# Mutating a nanobody against a DUF3783 protein

An aspartate sits among methionines and arginines on one helix of the target, a DUF3783 domain-containing protein from Eubacteriales. The binder is a nanobody. Every structure and binding outcome here comes from computation, with no experimental measurement behind it.

Target sequence: MREMVLYYNTVQNPNVAKLKGVLVRMGVRIKNITPEQVTQTVGYLAGIEGYPESEIPEVLPVIEEEMLVMRGFTSRRMDELLMNLRKAGVPKIALKAVVTESNCGWSFYHLYEEIREEHKKMSL

Starting nanobody: EVQLVESGGGLVQPGGSLRLSCTTSTSNSIVLVMGWYRQAPGKQRELVASISNRGDTYYADSMKGRFTISRDNARNTVFLEMNNLTTEDTAVYYCNALVILPSGSLQDYWGQGTQVTVSS

The predicted pose of the binder on its target:
Amino acid sequence: MREMVLYYNTVQNPNVAKLKGVLVRMGVRIKNITPEQVTQTVGYLAGIEGYPESEIPEVLPVIEEEMLVMRGFTSRRMDELLMNLRKAGVPKIALKAVVTESNCGWSFYHLYEEIREEHKKMSL
Amino acid sequence: EVQLVESGGGLVQPGGSLRLSCTTSTSNSIVLVMGWYRQAPGKQRELVASISNRGDTYYADSMKGRFTISRDNARNTVFLEMNNLTTEDTAVYYCNALVILPSGSLQDYWGQGTQVTVSS
């Protein structure tokens, strides 16, 4: 699978259309992640072979923050995406990540917890 | 752990030039983009220029032609050459690095800032 963004957002956000417009113009595939999918692995959500769908637990943890996760980007393409979002007037998304071999097996919620904690350390 | 150390600020007359530098240290992370932001009193922090690890540059429209960003990957250092300075360039200049952490997280790191004062 080539360039893809896993995008999570449950809050009405007037900038979502601008963000998705940038992704479409760049030829980037968009996977919208729903609250019911947060316990799935990053690899499954990104469509990576070898990561089967997980059973959905009866009690789901909640993500209340916007997340943007990039798969298949080069450094140049990541920089181009971020620059194009800025030019389009899209506010900086605090929780951003790339798909890695090490995080493919993590649940999306686990990834959220890791990047939120890392982002929080930058604020202290 | 990522640390940024800026230098090169100071007092200069209008029309003058300054060169800012910033050195990044890290052990387990990829420094994707480095750049410079500035913040004047009572204003919001604004992007001045950025440069990717491959050398691709971006400049805010108001800085084009006067400012040059460059990067020395061997020394993990980014530079901002500022020419034809005016009093409107007076601000604290912050080095910024966008870093990919081992978790895959993209995080911004900031220097403490260096004061640039342009006074007649």

Numbering is sequential along each chain, not an antibody scheme. Initially, CDR1 and CDR2 meet the helix around that aspartate, target D79, while CDR3 pairs with the target strand at K96 to V98 and reaches the helix carrying E118. Each variant mutates the running best and is compared with it.

## S103T

Does S103T improve, impair or maintain binding?

Prediction: Likely maintains, so the starting design stays. In CDR3, threonine keeps serine's hydrogen bonds to target N103 and E118 and its packing on target W106. The extra methyl brings some packing on E118, apparently to little effect.

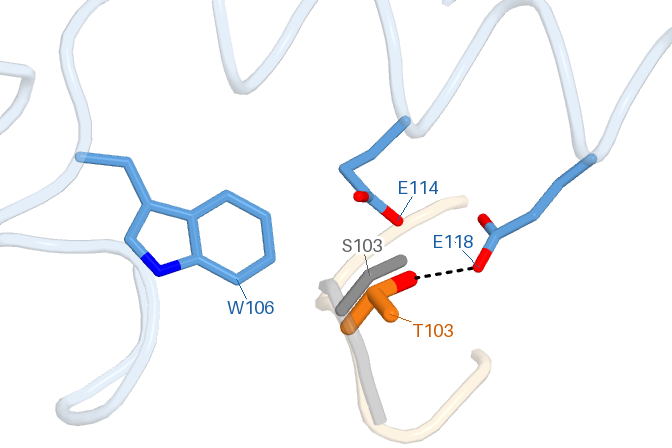
S103T near target W106, E114 and E118, with the old side chain gray, the new one orange and target residues blue. In every panel, a dashed line is a polar contact in that particular model; a bond that most other predictions lack is treated as absent in the text.

## Q107N

For binding, is Q107N an improvement or a regression?

Prediction: Neither; it performs on par and is not adopted. This CDR3 glutamine hydrogen-bonds to the backbone of target I115 and packs against E118, H119 and M122. The shorter asparagine retains only M122, suggesting that the other contacts add little.

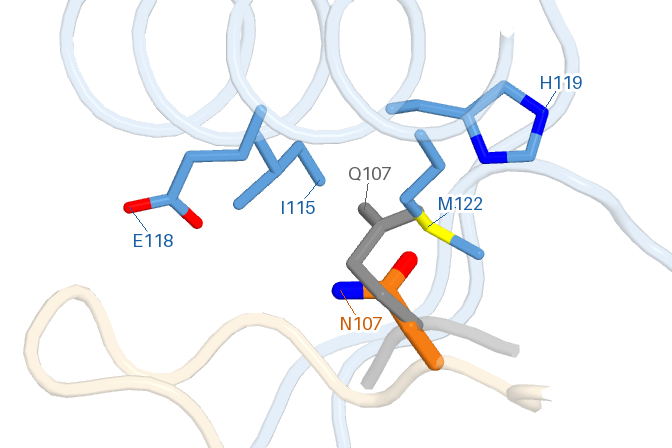
Q107N with target I115, E118, H119 and M122.

## G104A

Is the effect of G104A on affinity positive, negative or null?

Prediction: Positive, making this the running best. Alanine preserves the CDR3 glycine's backbone hydrogen bond with target V98 and adds packing on that valine. A methyl plausibly suits this hydrophobic neighbor and may steady the loop. Elsewhere, binder V33 gains a backbone hydrogen bond to target D79.

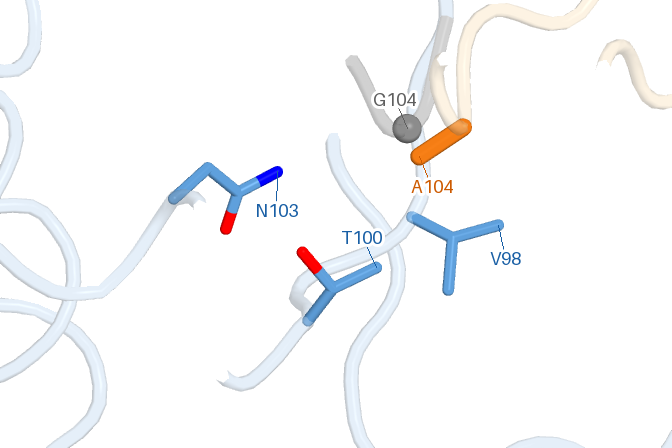
G104A beside target V98, T100 and N103.

## D56Q

D56Q: keep or toss, binding-wise?

Prediction: Toss; binding worsens. The CDR2 aspartate only grazes target M83 and K87, and glutamine brushes these plus E80 and N84. Such faint contacts explain little, though removing a negative charge near K87 may cost some attraction.

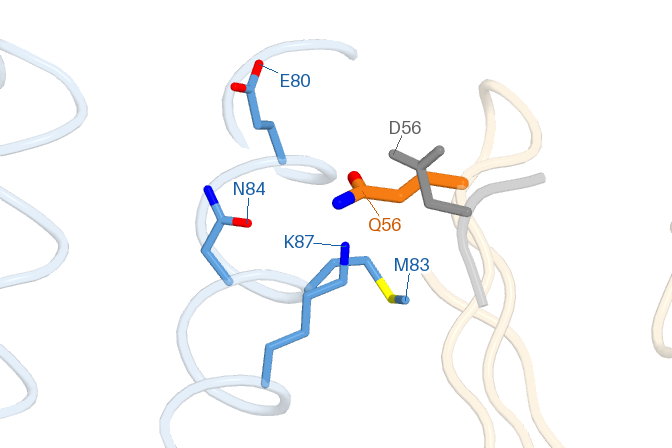
D56Q with target E80, M83, N84 and K87.

## A104S

Would you expect A104S to improve, impair or maintain binding?

Prediction: Likely impairs, so alanine stays. Serine retains the backbone bond and packing with target V98, and even adds a hydrogen bond to target N103. That bond may not repay the cost of stripping water from a hydroxyl beside a hydrophobic residue.

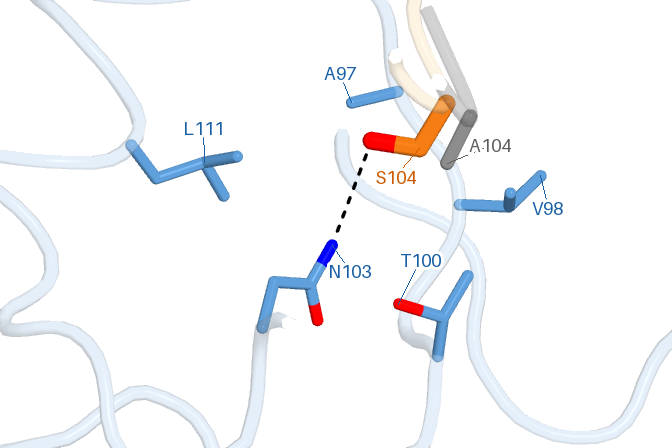
A104S among target A97, V98, T100, N103 and L111.

## S50G

Is S50G a step forward or back for binding?

Prediction: A step back, and serine remains. This CDR2 residue packs on target M83 and hydrogen-bonds to target R86. Glycine, with no side chain, is left almost out of reach of both, which probably accounts for the decline.

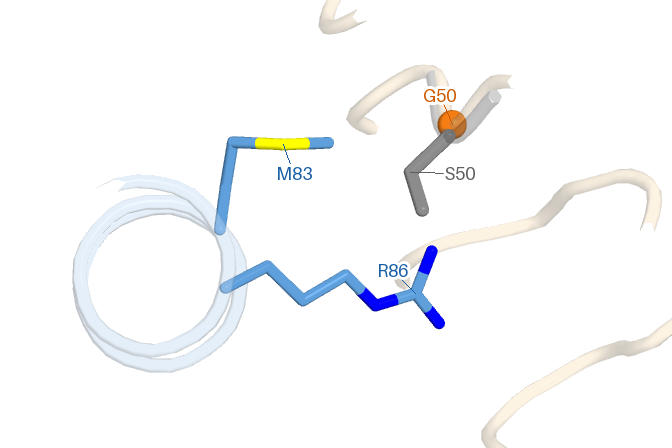
S50G facing target M83 and R86.

## Y58D

Does Y58D have a positive, negative or null effect on affinity?

Prediction: Strongly negative; it is discarded. The CDR2 tyrosine rests against target K87. Aspartate might seem a natural partner for lysine, but the variant yields no reliable pose, so its contacts cannot be read. The ring's broad packing surface may be what matters.

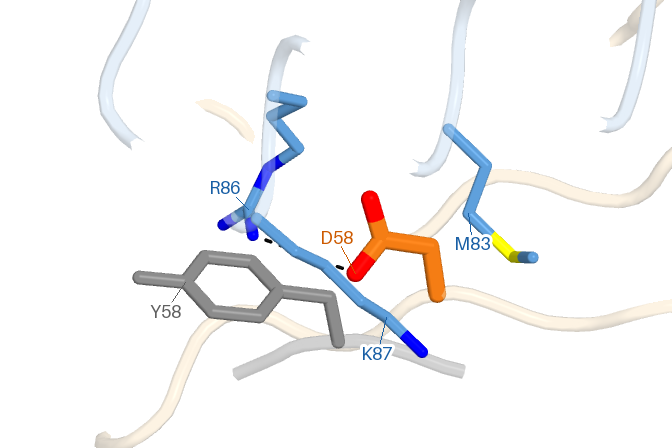
Y58D with target M83, R86 and K87.

## N96S

Judged on binding, should N96S be kept or tossed?

Prediction: Either; binding is about the same, and the running best stands. At the base of CDR3, asparagine hydrogen-bonds to target K92, whereas the shorter serine makes no lasting target contact. That bond appears dispensable.

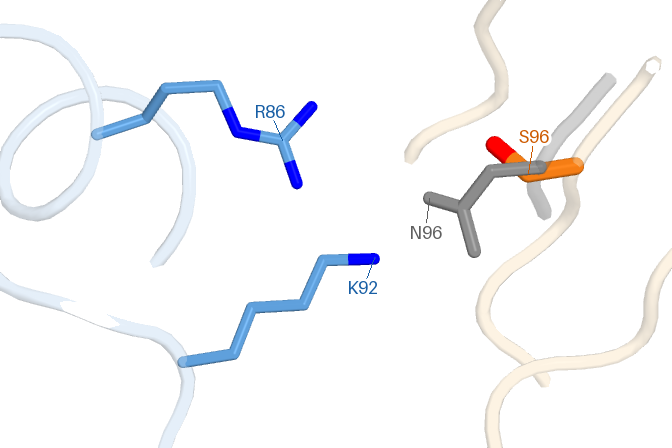
N96S near target R86 and K92.

## S52W

Is S52W likely to improve, impair or maintain binding?

Prediction: Likely impairs, severely, so it is dropped. The CDR2 serine packs on target M83, while tryptophan lies against target R76 and D79. Binder V33 and N53 both lose their backbone hydrogen bonds to D79, suggesting that the bulky ring pushes the loops out of position.

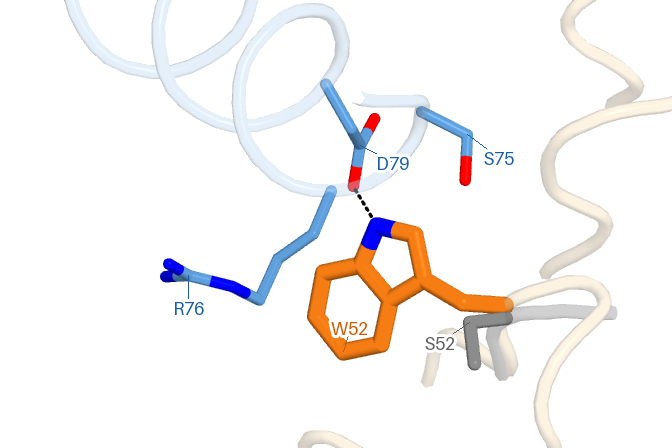
S52W with target S75, R76 and D79, the old binder overlaid on the new pose.

## V33I

In binding terms, is V33I an improvement or a regression over the running best?

Prediction: An improvement, carried forward with G104A. In CDR1, isoleucine keeps valine's backbone hydrogen bond to target D79 and its packing on M83, and also reaches target L82. One more carbon seems to fill this hydrophobic patch better, even as binder S50 loses its packing on M83.

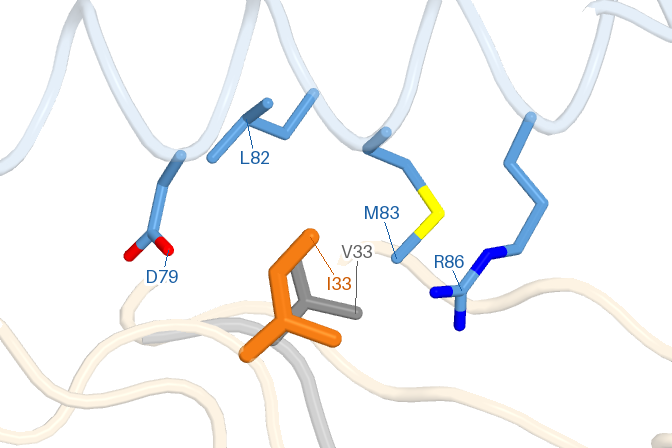
V33I against target D79, L82, M83 and R86.

## Y58R

Is the influence of Y58R on affinity positive, negative or null?

Prediction: Negative by a wide margin; tyrosine stays. Its ring now packs on target R86 and K87. Arginine instead forms a salt bridge with target D79, touches M83 and approaches the like-charged R76. The pose shifts, and binder I33 leaves target L82 and M83. Both charged replacements fare badly, which points to a need for the ring.

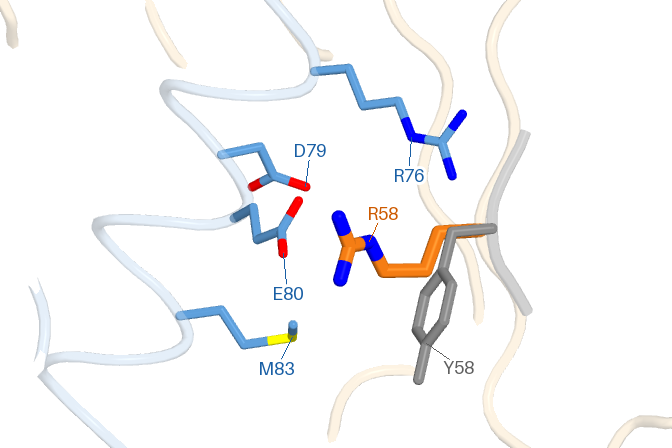
Y58R with target R76, D79, E80 and M83, the old binder overlaid on the new pose.

## L101W

L101W: keep or toss, as far as binding goes?

Prediction: Toss; binding weakens. The CDR3 leucine only skims target E118 and M122, and tryptophan finds no consistent contact. The cost may be indirect: binder N53 loses its backbone bond to target D79, and binder D56 loses a salt bridge that it now makes with target K87 in the running best.

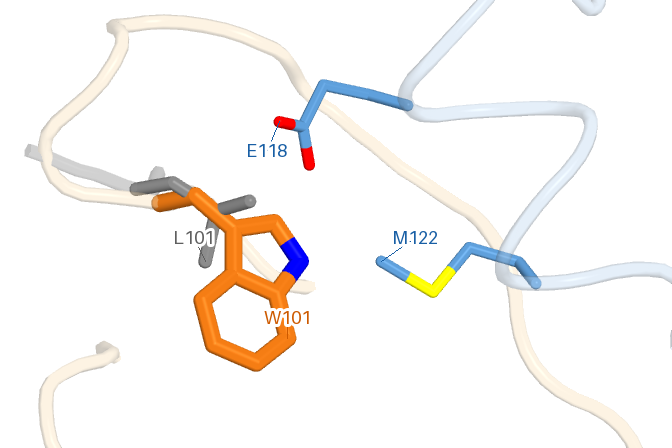
L101W near target E118 and M122.

## N53D

Will N53D improve, impair or maintain binding?

Prediction: Likely impairs, and sharply; it is set aside. The CDR2 asparagine makes a backbone hydrogen bond to target D79. Aspartate loses it and merely brushes target S75, and the bridge from binder D56 to target K87 also disappears. Repulsion from D79 at this particular position is a plausible cause.

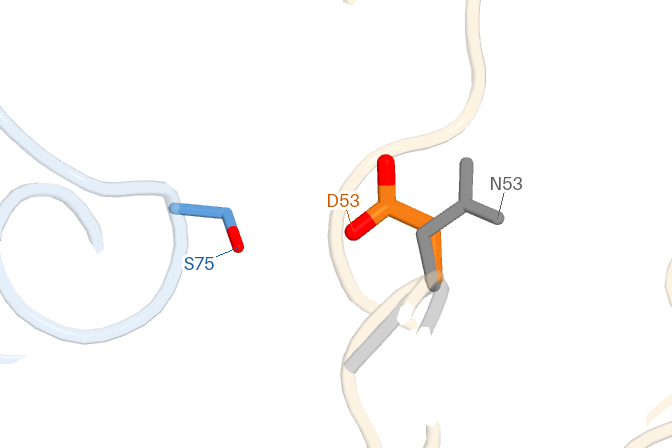
N53D near target S75, the old binder overlaid on the new pose.

## S52D

Does S52D advance binding or set it back?

Prediction: It advances binding and joins G104A and V33I in the running best. Serine at this stage packs on target D79; aspartate packs on both D79 and M83, despite sharing D79's charge. Binder N53 gains a hydrogen bond to the backbone of target S75, and binder T57 a backbone bond to target K87. Unlike tryptophan, this compact residue may seat CDR2 well enough to outweigh the repulsion.

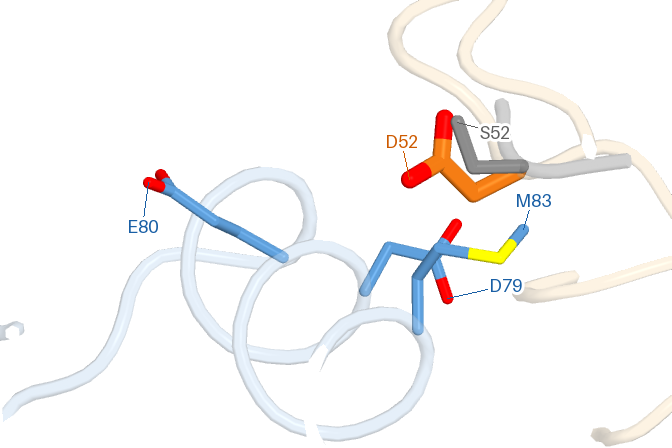
S52D beside target D79, E80 and M83.

## N53W

Is the effect of N53W on affinity positive, negative or null?

Prediction: Negative, so asparagine is retained. It now hydrogen-bonds to the backbone of target S75 and to D79 through both side chain and backbone, and packs on R76 and D79. Tryptophan keeps only the R76 packing and the backbone bond to D79. A small neutral amide seems to fit here better than either a ring or an acid.

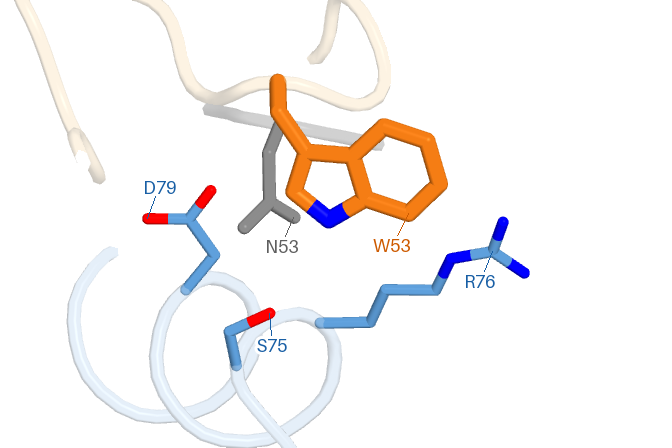
N53W with target S75, R76 and D79.

## I51V

For binding, is I51V one to keep or toss?

Prediction: Either; binding is essentially unaffected, and isoleucine stays. Both side chains at this CDR2 position have only marginal contact with target M83, so trimming a carbon probably changes little at the interface.

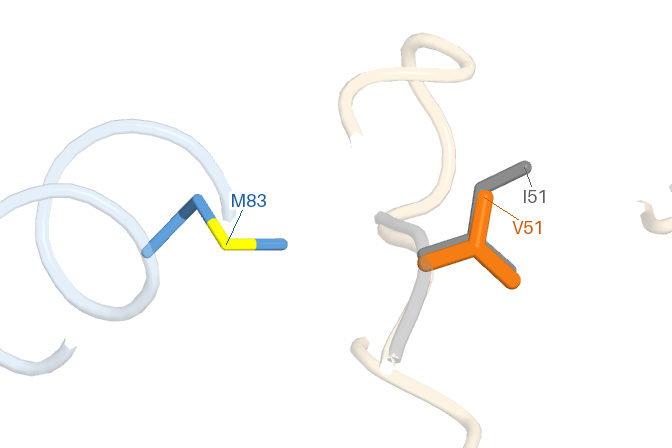
I51V near target M83.

## D56F

Do you estimate that D56F improves, impairs or maintains binding?

Prediction: Likely impairs, greatly, and it is rejected. Phenylalanine cannot make the aspartate's salt bridge with target K87, and its backbone instead bonds to target R76 in a shifted pose. Binder I33 loses its backbone bond to target D79 and its packing on L82. Together with D56Q, this suggests that the negative charge is useful.

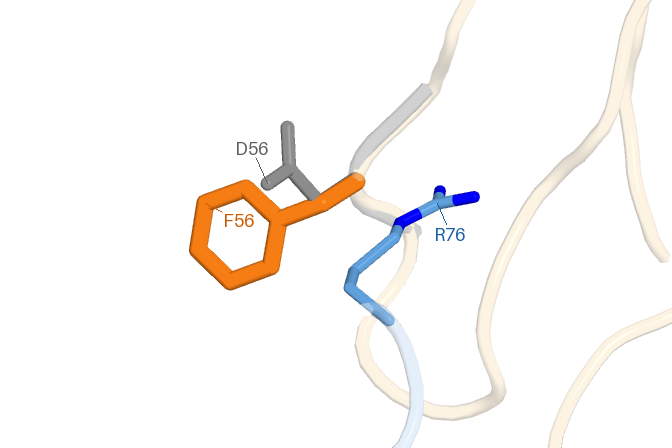
D56F near target R76, the old binder overlaid on the new pose.

## D108E

Is D108E an improvement or a regression in binding?

Prediction: A regression, so aspartate remains. This CDR3 residue forms a salt bridge with target K92. The longer glutamate pairs with target R86 instead, packs on L82 and comes near the like-charged D79. The pose shifts, and binder I33 again loses its D79 bond and L82 packing. Length evidently matters as well as charge.

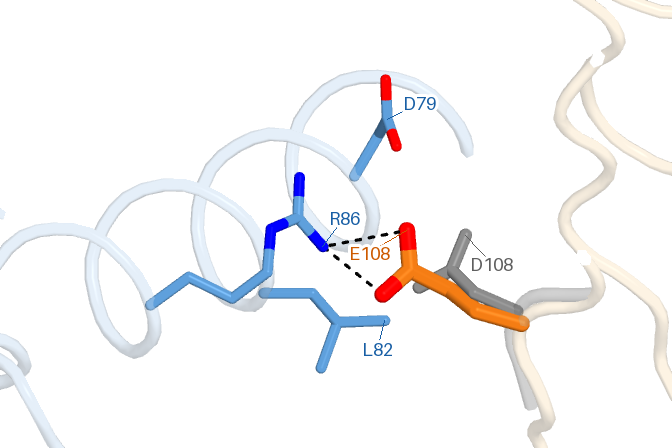
D108E with target D79, L82 and R86, the old binder overlaid on the new pose.

## What this target wants from a binder

The best design overall is V33I+S52D+G104A. It is predicted to bind far better than the starting nanobody, with a confidently modelled interface.

Final sequence: EVQLVESGGGLVQPGGSLRLSCTTSTSNSIVLIMGWYRQAPGKQRELVASIDNRGDTYYADSMKGRFTISRDNARNTVFLEMNNLTTEDTAVYYCNALVILPSASLQDYWGQGTQVTVSS

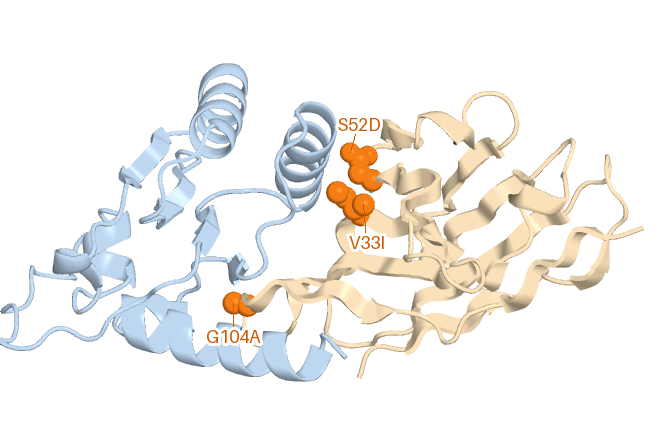
The final complex, with the target pale blue, the binder pale orange and side chains that differ from the start as orange spheres.

Along the target's D79 helix, the predictions favor isoleucine at binder position 33 to cover L82 and M83, a compact aspartate at 52, and a neutral asparagine at 53 to hydrogen-bond with S75 and D79. Further along, they favor binder S50 bonding to target R86, an acid at 56 for target K87, and tyrosine at 58 against both.

In CDR3, they favor a small nonpolar alanine at 104 against target V98 and the short acid D108 for target K92. Binder A104 and L106 pair their backbones with the target strand, though L106 is untested. Binder positions 51, 96, 103 and 107 tolerate the conservative mutations tried.

The predictions argue against bulky rings at binder positions 52, 53, 56 and 101, charges at 58, an acid at 53, glycine at 50, a hydroxyl at 104 and a longer acid at 108. A new salt bridge or hydrogen bond is no guarantee of better predicted binding, especially when it displaces the contacts around target D79.